# Substitutions in a minibinder against a DUF5615 domain-containing protein

The target was the DUF5615 domain-containing protein from Planctomycetes bacterium RBG_16_59_8.

Target sequence: MKVKYLLDEQISPGVAEILARSGIDTIAVARSPYAGFDDRSLLSAAVAEGRLLVTYNIDDFTQLFGDCLKEGRPMAGIVFVDVRTIPTSDIRGLAGSLRTLAEKVARGETNPSYGVFLTKKT

Starting binder sequence: MRKKLRRRFLKRLKKLFKKDKEIYRLYRDEIDELMEEYIEKIEDEGLDPPHVENAIKMLAYDIYYRMKRAYRKMKQ

The predicted pose of the binder on its target:
């Protein structure tokens, strides 16, 4: 299983650059046609492309998941990042954790569907 | 099946509300209604066990933040 990422607009494109060097297909919203999409539209884009949506905004995206479940719509896997564990300025830390997650998914050690809560323990 | 889901869900909710017990008591009925609705949806979706655990965790956060938002608005 090959993980592909969609990085929410608050996430630096530098994370995508590092992941791309490791052969991991990653789109940074901030430098993509998805720039300016609202959260619901971004989640729909992630579903359509088979991407895990990476976000620090646990509040808004768990609400969207609840709304989608009530409507009977499938949800993209979402990777929730805790800012206290991996600050937004820690580009290398986030990229490293996302690479580790992708490796675990490829080995069948983790199921990324419906949500993964990421910690900076590499 | 439903008893197991409810127990898992309640465990996560109590953990999240541990520092917000006033909010939990104030919105007890709303929390219970949302939880039961979500349990029904989880069963209807027929999710595999790993997906069920992920869903419960996400939906518990959803309930928690909905009640915190409601509480914040009430205090304004």
């Amino acid at each position: 299983m090959k993980v592909k990422y969609l990085l929410d607009e608050q996430i630096s494109p530098g994370v995508a650059e590092i992941l791309a060097r490791s052969g991991i297909d990653t789109i940074a919203v901030a430098r993509s046609p998805y720039a300016g999409f609202d959260d619901r539209s971004l989640l729909s884009a992630a579903v359509a492309e088979g991407r895990l949506l990476v976000t620090y905004n646990i509040d808004d995206f768990t609400q969207l998941f609840g709304d989608c479940l009530k409507e009977g719509r499938p949800m993209a896997g979402i990777v929730f990042v805790d800012v206290r564990t991996i600050p937004t300025s820690d580009i290398r830390g986030l990229a490293g954790s996302l690479r580790t997650l992708a490796e675990k998914v490829a080995r069948g050690e983790t199921n990324p569907s419906y949500g993964v809560f990421l910690t900076k323990k590499t | 099946m439903r008893k197991k889901l409810r127990r898992r869900f309640l465990k996560r909710l109590k953990k999240l509300f541990k520092k917000d017990k006033e909010i939990y008591r104030l919105y007890r009925d709303e929390i219970d209604e949302l939880m039961e609705e979500y349990i029904e949806k989880i069963e209807d979706e027929g999710l595999d066990p790993p997906h069920v655990e992920n869903a419960i965790k996400m939906l518990a956060y959803d309930i928690y933040y909905r009640m915190k938002r409601a509480y914040r608005k009430m205090k304004q």

All structures and binding outcomes described here were predicted computationally, and none came from an assay.

## 1. Asp62 to Ser

Binder Asp62, in helix 3, lay against target Thr62 and Gln63 and was changed to Ser. The substitution neither helped nor hurt predicted binding relative to the reference, meaning the best design so far, here the starting sequence.

Ser62 kept only the contact with target Thr62, while binder Arg69 gained a salt bridge to target Asp60. A small polar side chain apparently sufficed without a charge. Asp62 was retained.

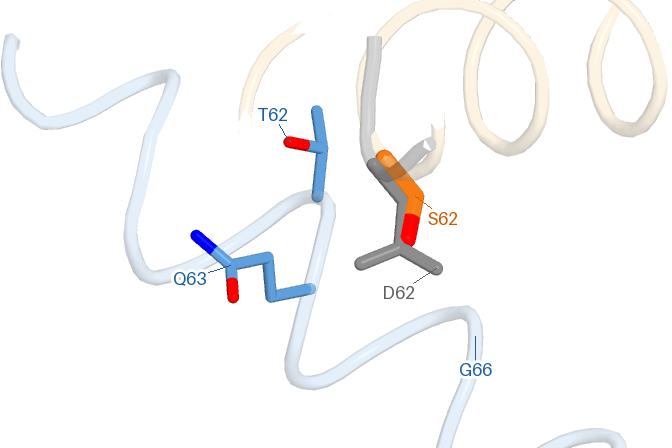
Asp62 to Ser, with the old side chain in gray, the new one in orange, and target Thr62, Gln63 and Gly66 in blue. These views use one predicted model apiece and draw its polar contacts as dashes; the description keeps to bonds found in a majority of the models.

## 2. Met58 to Thr

Binder Met58, in helix 3, touched target Phe65, Phe80, Tyr114 and Gly115 and was replaced by Thr. Predicted binding strength for this variant was far higher than for the reference.

Thr58 kept both phenylalanine contacts, reached target Thr62 and formed a hydrogen bond to the backbone of target Tyr114. Threonine offers both a methyl and a hydroxyl group, which probably suited a site where aromatic rings lay beside an accessible loop backbone. This variant became the reference.

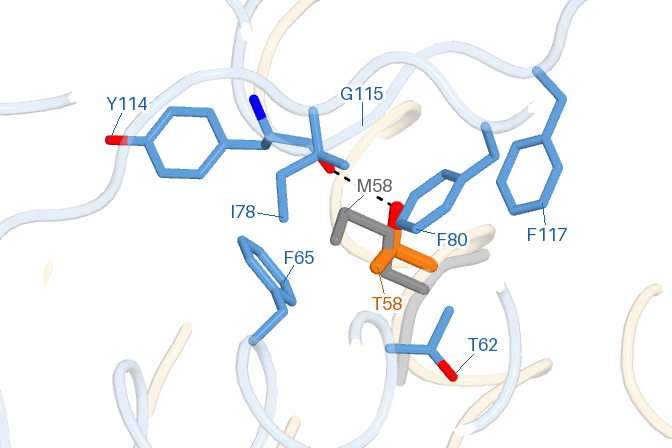
Met58 to Thr among target Thr62, Phe65, Phe80, Tyr114 and Gly115.

## 3. His51 to Glu

Early in helix 3, binder His51 hydrogen-bonded to target Asn111 and rested on Ser113 and Tyr114. Changing it to Glu was predicted to improve binding.

Glu51 stayed against target Ser113 and Tyr114 but lacked the hydrogen bond, and binder Asn54 gained contact with target Gly115. These contacts did not clearly explain the gain, although a negative charge near the start of a helix can stabilize it. Glu51 was carried forward with Thr58.

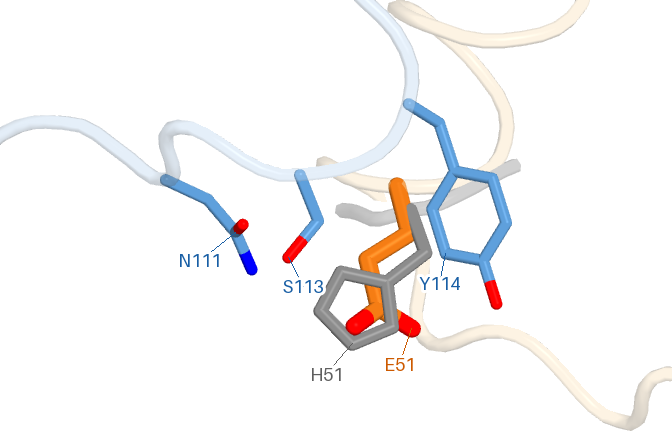
His51 to Glu beside target Asn111, Ser113 and Tyr114.

## 4. Arg8 to Leu

Binder Arg8, in helix 1, had no lasting contact with the target. Substituting Leu left the binder's modelled hold as it was.

Leu8 did not engage the target either, which probably explained why losing the charge mattered little. The reference was unchanged.

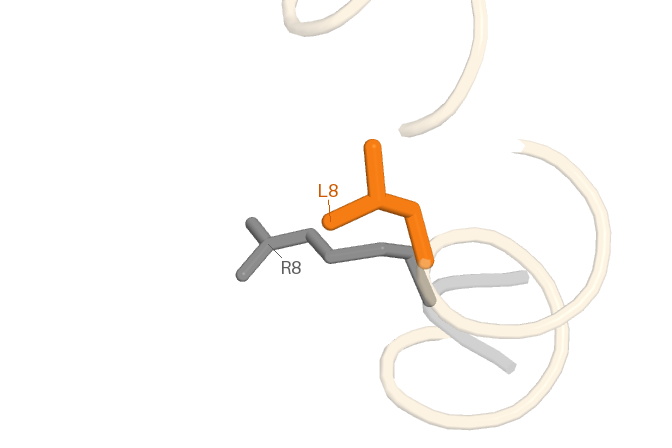
Arg8 to Leu, with no target residue near enough to draw.

## 5. Leu59 to Tyr and Arg69 to Asn

In helix 3, binder Leu59 was changed to Tyr and Arg69 to Asn. Leu59 had touched target Phe65 and Leu69, while Arg69 had formed a salt bridge with target Asp59 and a hydrogen bond with Gln63. The pair greatly hurt predicted binding.

Tyr59 kept the same partners, but Asn69 only grazed target Asp59 and Gln63. Binder Glu37, Glu45 and Glu51 each exchanged a packing contact for a polar one. The lost salt bridge or crowding by the larger ring could have been responsible, and the variant did not separate them. Neither substitution was kept.

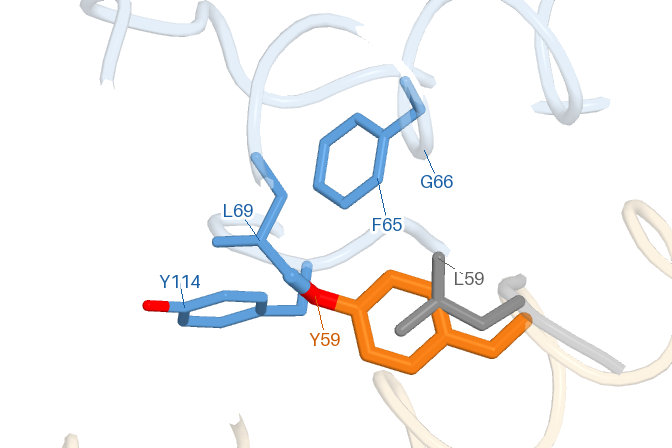
Leu59 to Tyr with target Phe65, Gly66, Leu69 and Tyr114.

## 6. Glu37 to Thr and Asp62 to Ile

Binder Glu37, which met target Lys70 from helix 2, became Thr, and binder Asp62, against target Thr62 and Gln63, became Ile. Computed binding strength was far lower than for the reference.

Thr37 made no persistent contact, and Ile62 lay against target Thr62 and Phe65. Binder Tyr38 shifted from target Gly66 and Lys70 to Leu69, and binder Lys41 also lost target Lys70. A branched hydrophobic residue at position 62 may have altered how the binder sat, though Thr37 could have contributed. Both were discarded.

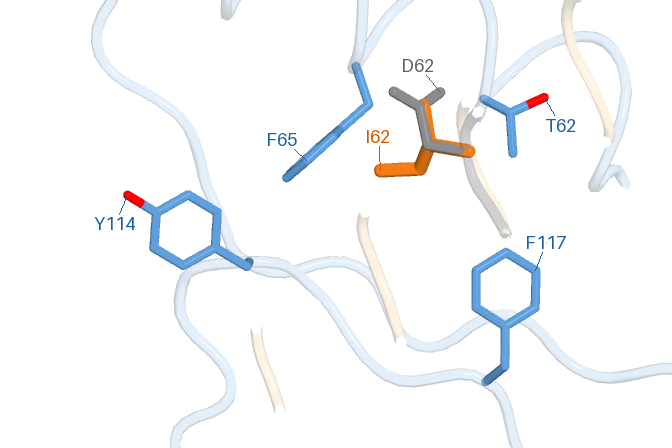
Asp62 to Ile, with the old binder laid onto the new pose beside target Thr62, Phe65, Tyr114 and Phe117.

## 7. Tyr65 to Phe

Binder Tyr65, in helix 3, rested on target Ile58 and Asp59. Replacing it with Phe made no appreciable difference to predicted binding.

Phe65 kept both contacts, suggesting that the ring did the packing and the hydroxyl added little. The reference kept Tyr65.

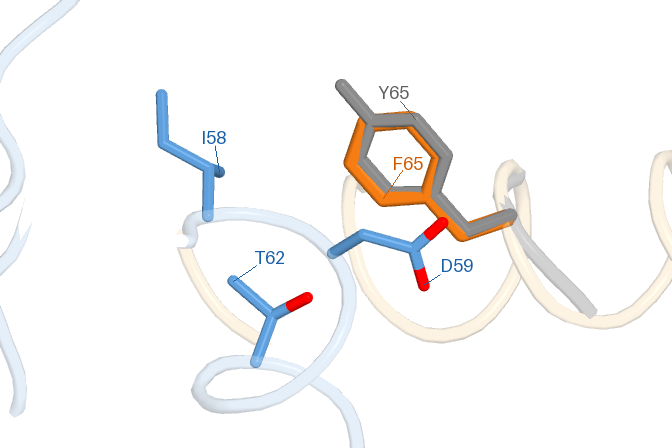
Tyr65 to Phe beside target Ile58, Asp59 and Thr62.

## 8. Lys4 to Leu and Pro50 to Glu

Binder Lys4, in helix 1 and without a regular target partner, became Leu. Binder Pro50, which touched target Asn111 from the start of helix 3, became Glu. Together they left the predicted hold on the target tighter than that of the reference.

Leu4 remained off the interface. Glu50 contacted target Thr110 and Asn111 and hydrogen-bonded to the Asn111 backbone. Binder Asp48 and Glu51 also gained hydrogen bonds to that residue, while binder Asn54 lost contact with target Gly115. The richer polar network was a plausible cause, although neither substitution was tested alone. Both entered the reference.

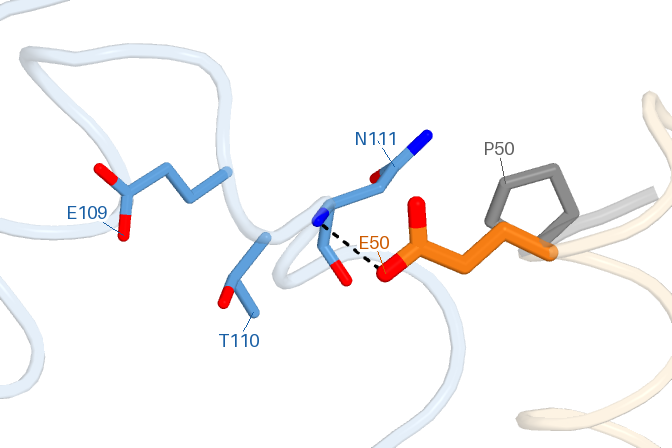
Pro50 to Glu beside target Glu109, Thr110 and Asn111.

## 9. Tyr65 to Phe

In the updated reference, binder Tyr65 still touched target Ile58 and Asp59. Phe was evaluated again and neither helped nor hurt computed binding.

The ring kept the same partners, so the hydroxyl appeared dispensable in this background too. The substitution was not adopted.

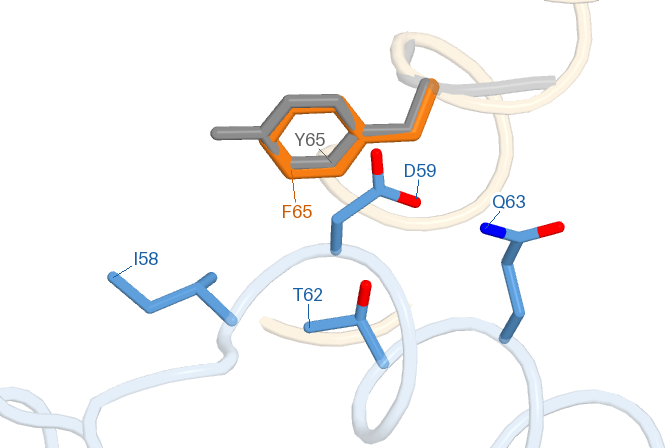
Tyr65 to Phe with target Ile58, Asp59, Thr62 and Gln63.

## 10. Arg69 to Lys

Binder Arg69, by now only brushing target Asp59, Asp60 and Gln63, was changed to Lys. Predicted binding strength seemed level with the reference.

Lys69 made only marginal contact with target Gln63. Exchanging one loosely engaged positive side chain for another probably changed little near this acidic patch. Arg69 stayed.

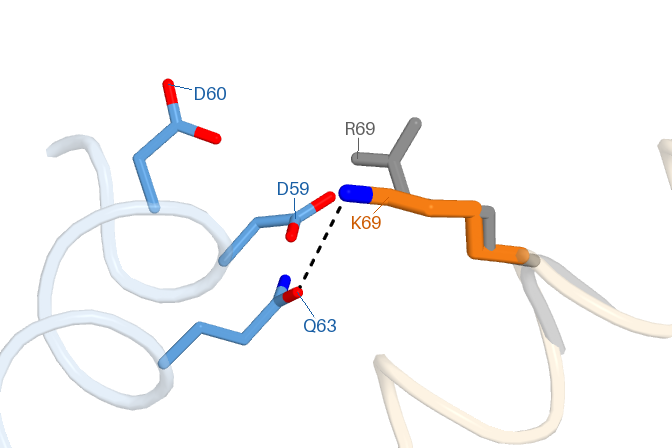
Arg69 to Lys near target Asp59, Asp60 and Gln63.

## 11. Ala60 to Ser and Tyr65 to Phe

Binder Ala60, in helix 3 but off the interface, became Ser, and binder Tyr65, on target Ile58 and Asp59, became Phe. By the prediction, the pair probably made no difference to binding.

Ser60 found no target partner and Phe65 preserved the ring's contacts, consistent with an undisturbed interface. Neither was carried forward.

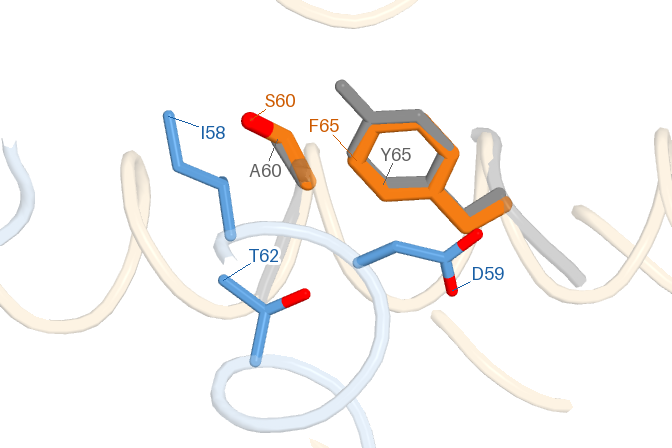
Tyr65 to Phe and Ala60 to Ser, with target Ile58, Asp59 and Thr62.

## 12. Leu34 to Met and Tyr61 to Phe

Binder Leu34, in helix 2, grazed target Lys70 and was changed to Met. Binder Tyr61, in helix 3, lay against target Ile58, Thr62 and Phe117 and was changed to Phe. The substitutions left the modelled hold about as it was.

Met34 had no lasting contact, while Phe61 retained all three partners. This largely nonpolar patch seemed to accept an aromatic ring with or without a hydroxyl. The reference stood.

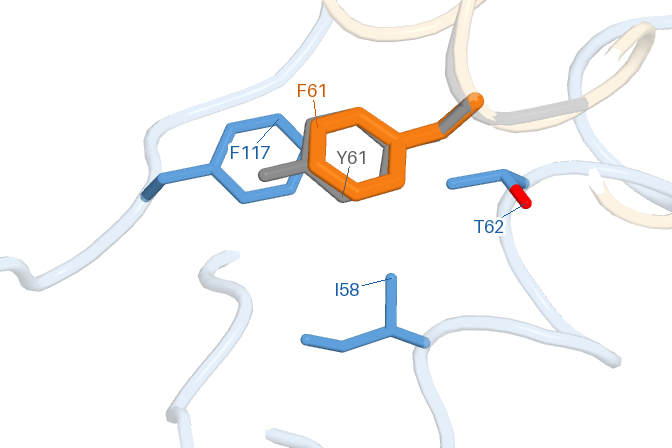
Tyr61 to Phe among target Ile58, Thr62 and Phe117.

## 13. Ala55 to Lys and Tyr65 to Phe

Binder Ala55, which touched target Tyr114 from helix 3, became Lys, and binder Tyr65, on target Ile58 and Asp59, became Phe. The combination hurt predicted binding.

Lys55 contacted target Phe65 and Tyr114, and binder Phe65 kept the usual partners. Binder Tyr38 gained contact with target Leu69 as Glu45 lost it. Binder Asp48 lost its hydrogen bond to target Asn111, and Asn54 its packing on target Tyr114. Since Tyr65 to Phe alone had been neutral, Lys55 was the likely cause, perhaps by forcing a long, charged side chain between aromatic residues. The variant was dropped.

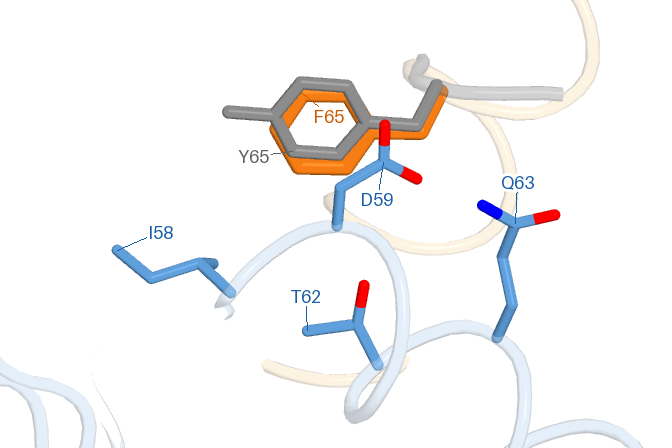
Tyr65 to Phe near target Ile58, Asp59, Thr62 and Gln63.

## 14. Lys57 to Arg

Binder Lys57, in helix 3, lay against target Phe117 and was replaced by Arg. Computed binding strength appeared level with the reference.

Arg57 kept that contact and hydrogen-bonded to the backbone of target Gly115, which binder Asn54 now also touched. The new bond may only have repaid the cost of ordering a flexible side chain and displacing water. Lys57 was retained.

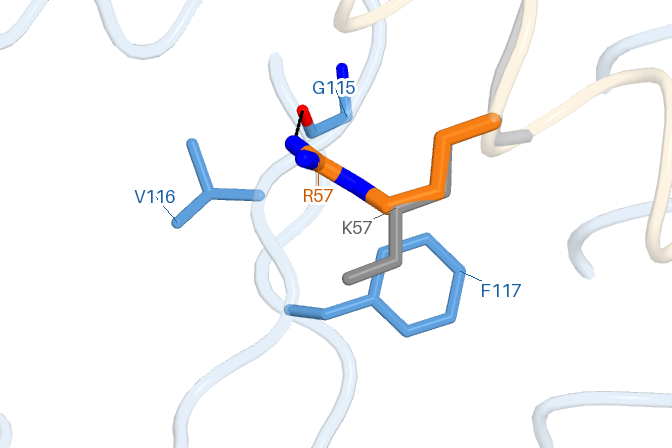
Lys57 to Arg beside target Gly115, Val116 and Phe117.

## 15. Ile42 to Leu

Binder Ile42, in helix 2, had no consistent target partner. Changing it to Leu made no evident difference to predicted binding.

Leu42 reached target Leu69, but binder Asp48 lost its hydrogen bond to target Asn111, and binder Tyr61 lost contact with target Ile58. The gain and losses may have cancelled. Ile42 stayed.

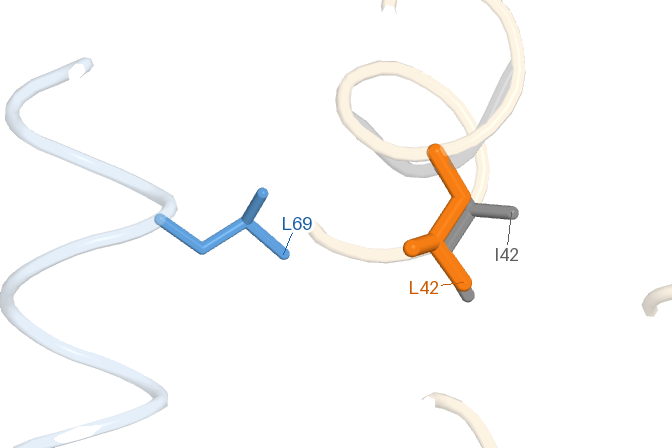
Ile42 to Leu next to target Leu69.

## 16. Lys41 to Phe and Glu45 to Asn

In helix 2, binder Lys41, against target Leu69 and Lys70, became Phe, and binder Glu45, against target Leu69, became Asn. This left the expected hold on the target essentially unchanged.

Phe41 contacted target Leu69 and Tyr114, Asn45 disengaged, and binder Tyr65 gained contact with target Gln63. New aromatic packing possibly offset the contacts given up. Neither substitution was kept.

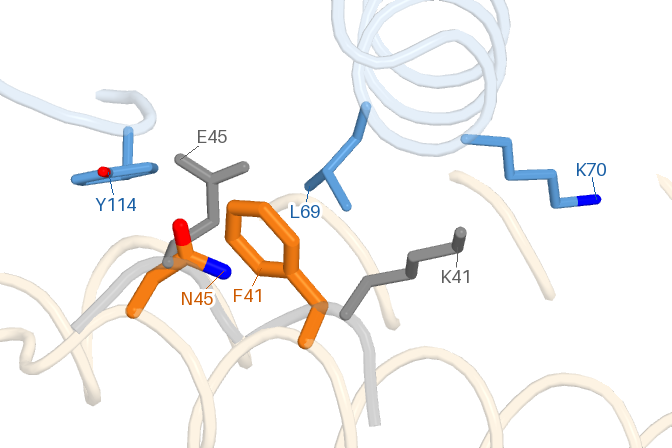
Lys41 to Phe and Glu45 to Asn, with target Leu69, Lys70 and Tyr114.

## 17. Asp62 to Leu

Binder Asp62, still against target Thr62 and Gln63, was changed to Leu. This single substitution severely hurt predicted binding.

The variant could not be placed reliably on the target, so its contacts offered no explanation. With Ser tolerated earlier and the Ile-containing variant also faring badly, the position seemed to disfavor bulky hydrophobic side chains. Asp62 remained.

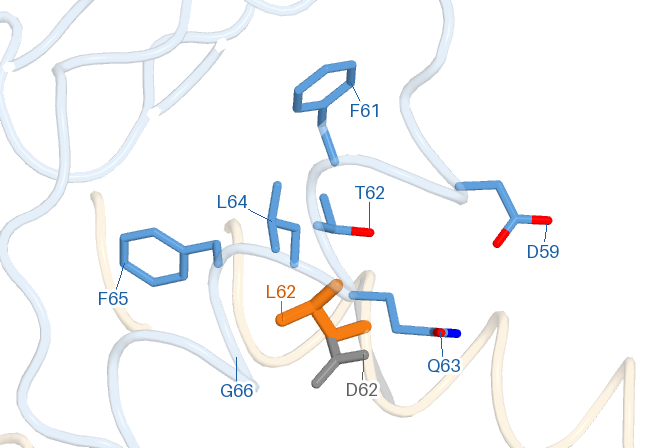
Asp62 to Leu, with the variant laid onto the earlier design's pose near target Asp59, Thr62, Gln63, Phe65 and Gly66.

## 18. Lys21 to Gly

Binder Lys21, in helix 2 and away from the target, was replaced by Gly. Modelled binding strength seemed level with the reference.

Gly21 made no contact either. Glycine can loosen a helix, but any such effect apparently did not reach the interface. Lys21 was kept.

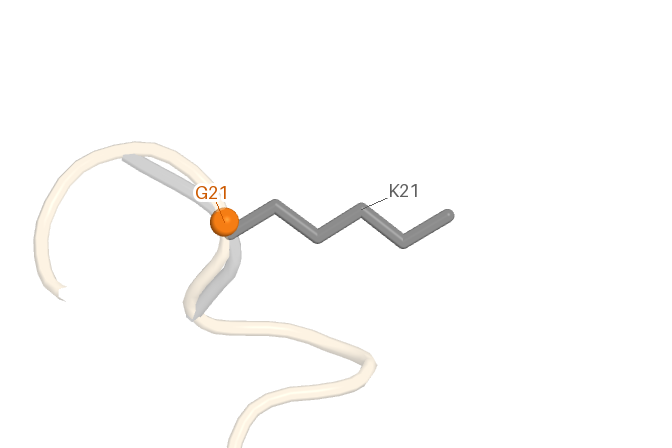
Lys21 to Gly, with no target residue close enough to show.

## 19. Tyr38 to Gln and Arg69 to Thr

Binder Tyr38, which lay over target Gly66 and Lys70 from helix 2, became Gln. Binder Arg69, in faint contact with target Asp59, Asp60 and Gln63, became Thr. The pair was predicted to impair binding.

Neither new residue held a target contact, and binder Glu37 lost target Lys70. Binder Arg66 no longer sat near the like charge of that lysine, but any relief was evidently insufficient. Losing the ring over a glycine, or the positive charge near the target's aspartates, could have caused the decline. Neither substitution was adopted.

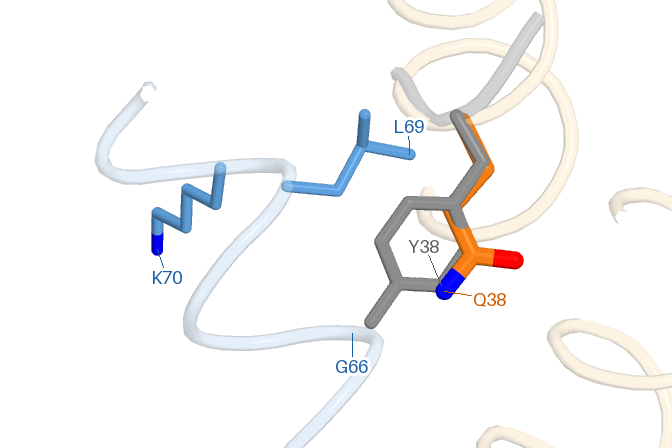
Tyr38 to Gln beside target Gly66, Leu69 and Lys70.

## The best design and what the predictions favored

The best design carried Lys4 to Leu, Pro50 to Glu, His51 to Glu and Met58 to Thr. Its predicted binding was far better than that of the starting design, and its interface was modelled with confidence.

Final binder sequence: MRKLLRRRFLKRLKKLFKKDKEIYRLYRDEIDELMEEYIEKIEDEGLDPEEVENAIKTLAYDIYYRMKRAYRKMKQ

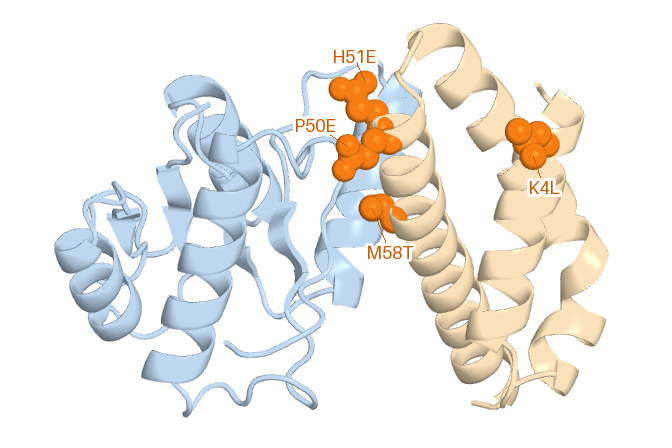
The whole final complex, with the target in pale blue, the binder in pale orange and side chains that differ from the start as orange spheres.

The predictions favored an interface carried by binder helix 3. The clearest preference was for Thr over Met at position 58, where it packed against target Phe65 and Phe80 while bonding to the Tyr114 backbone. Acidic and polar side chains at binder positions 48, 50, 51 and 54 supplied hydrogen bonds to the target loop around Asn111.

Around these, binder Leu59 covered target Phe65 and Leu69, positions 61 and 65 accepted either Tyr or Phe, and positions 57 and 69 accepted either Lys or Arg. Binder Arg66 paired with target Asp67. From helix 2, Tyr38 and its neighbors lay along target Gly66, Leu69 and Lys70. Single substitutions away from the interface changed little, and an added contact did not by itself improve predicted binding.

The predictions argued for a small polar residue such as Asp or Ser at binder position 62, avoiding bulky hydrophobic ones, and for Ala over a long, charged residue at 55. Less certainly, because the substitutions came in pairs, they disfavored enlarging Leu59 to Tyr, removing the ring at position 38 and removing the positive charge at position 69.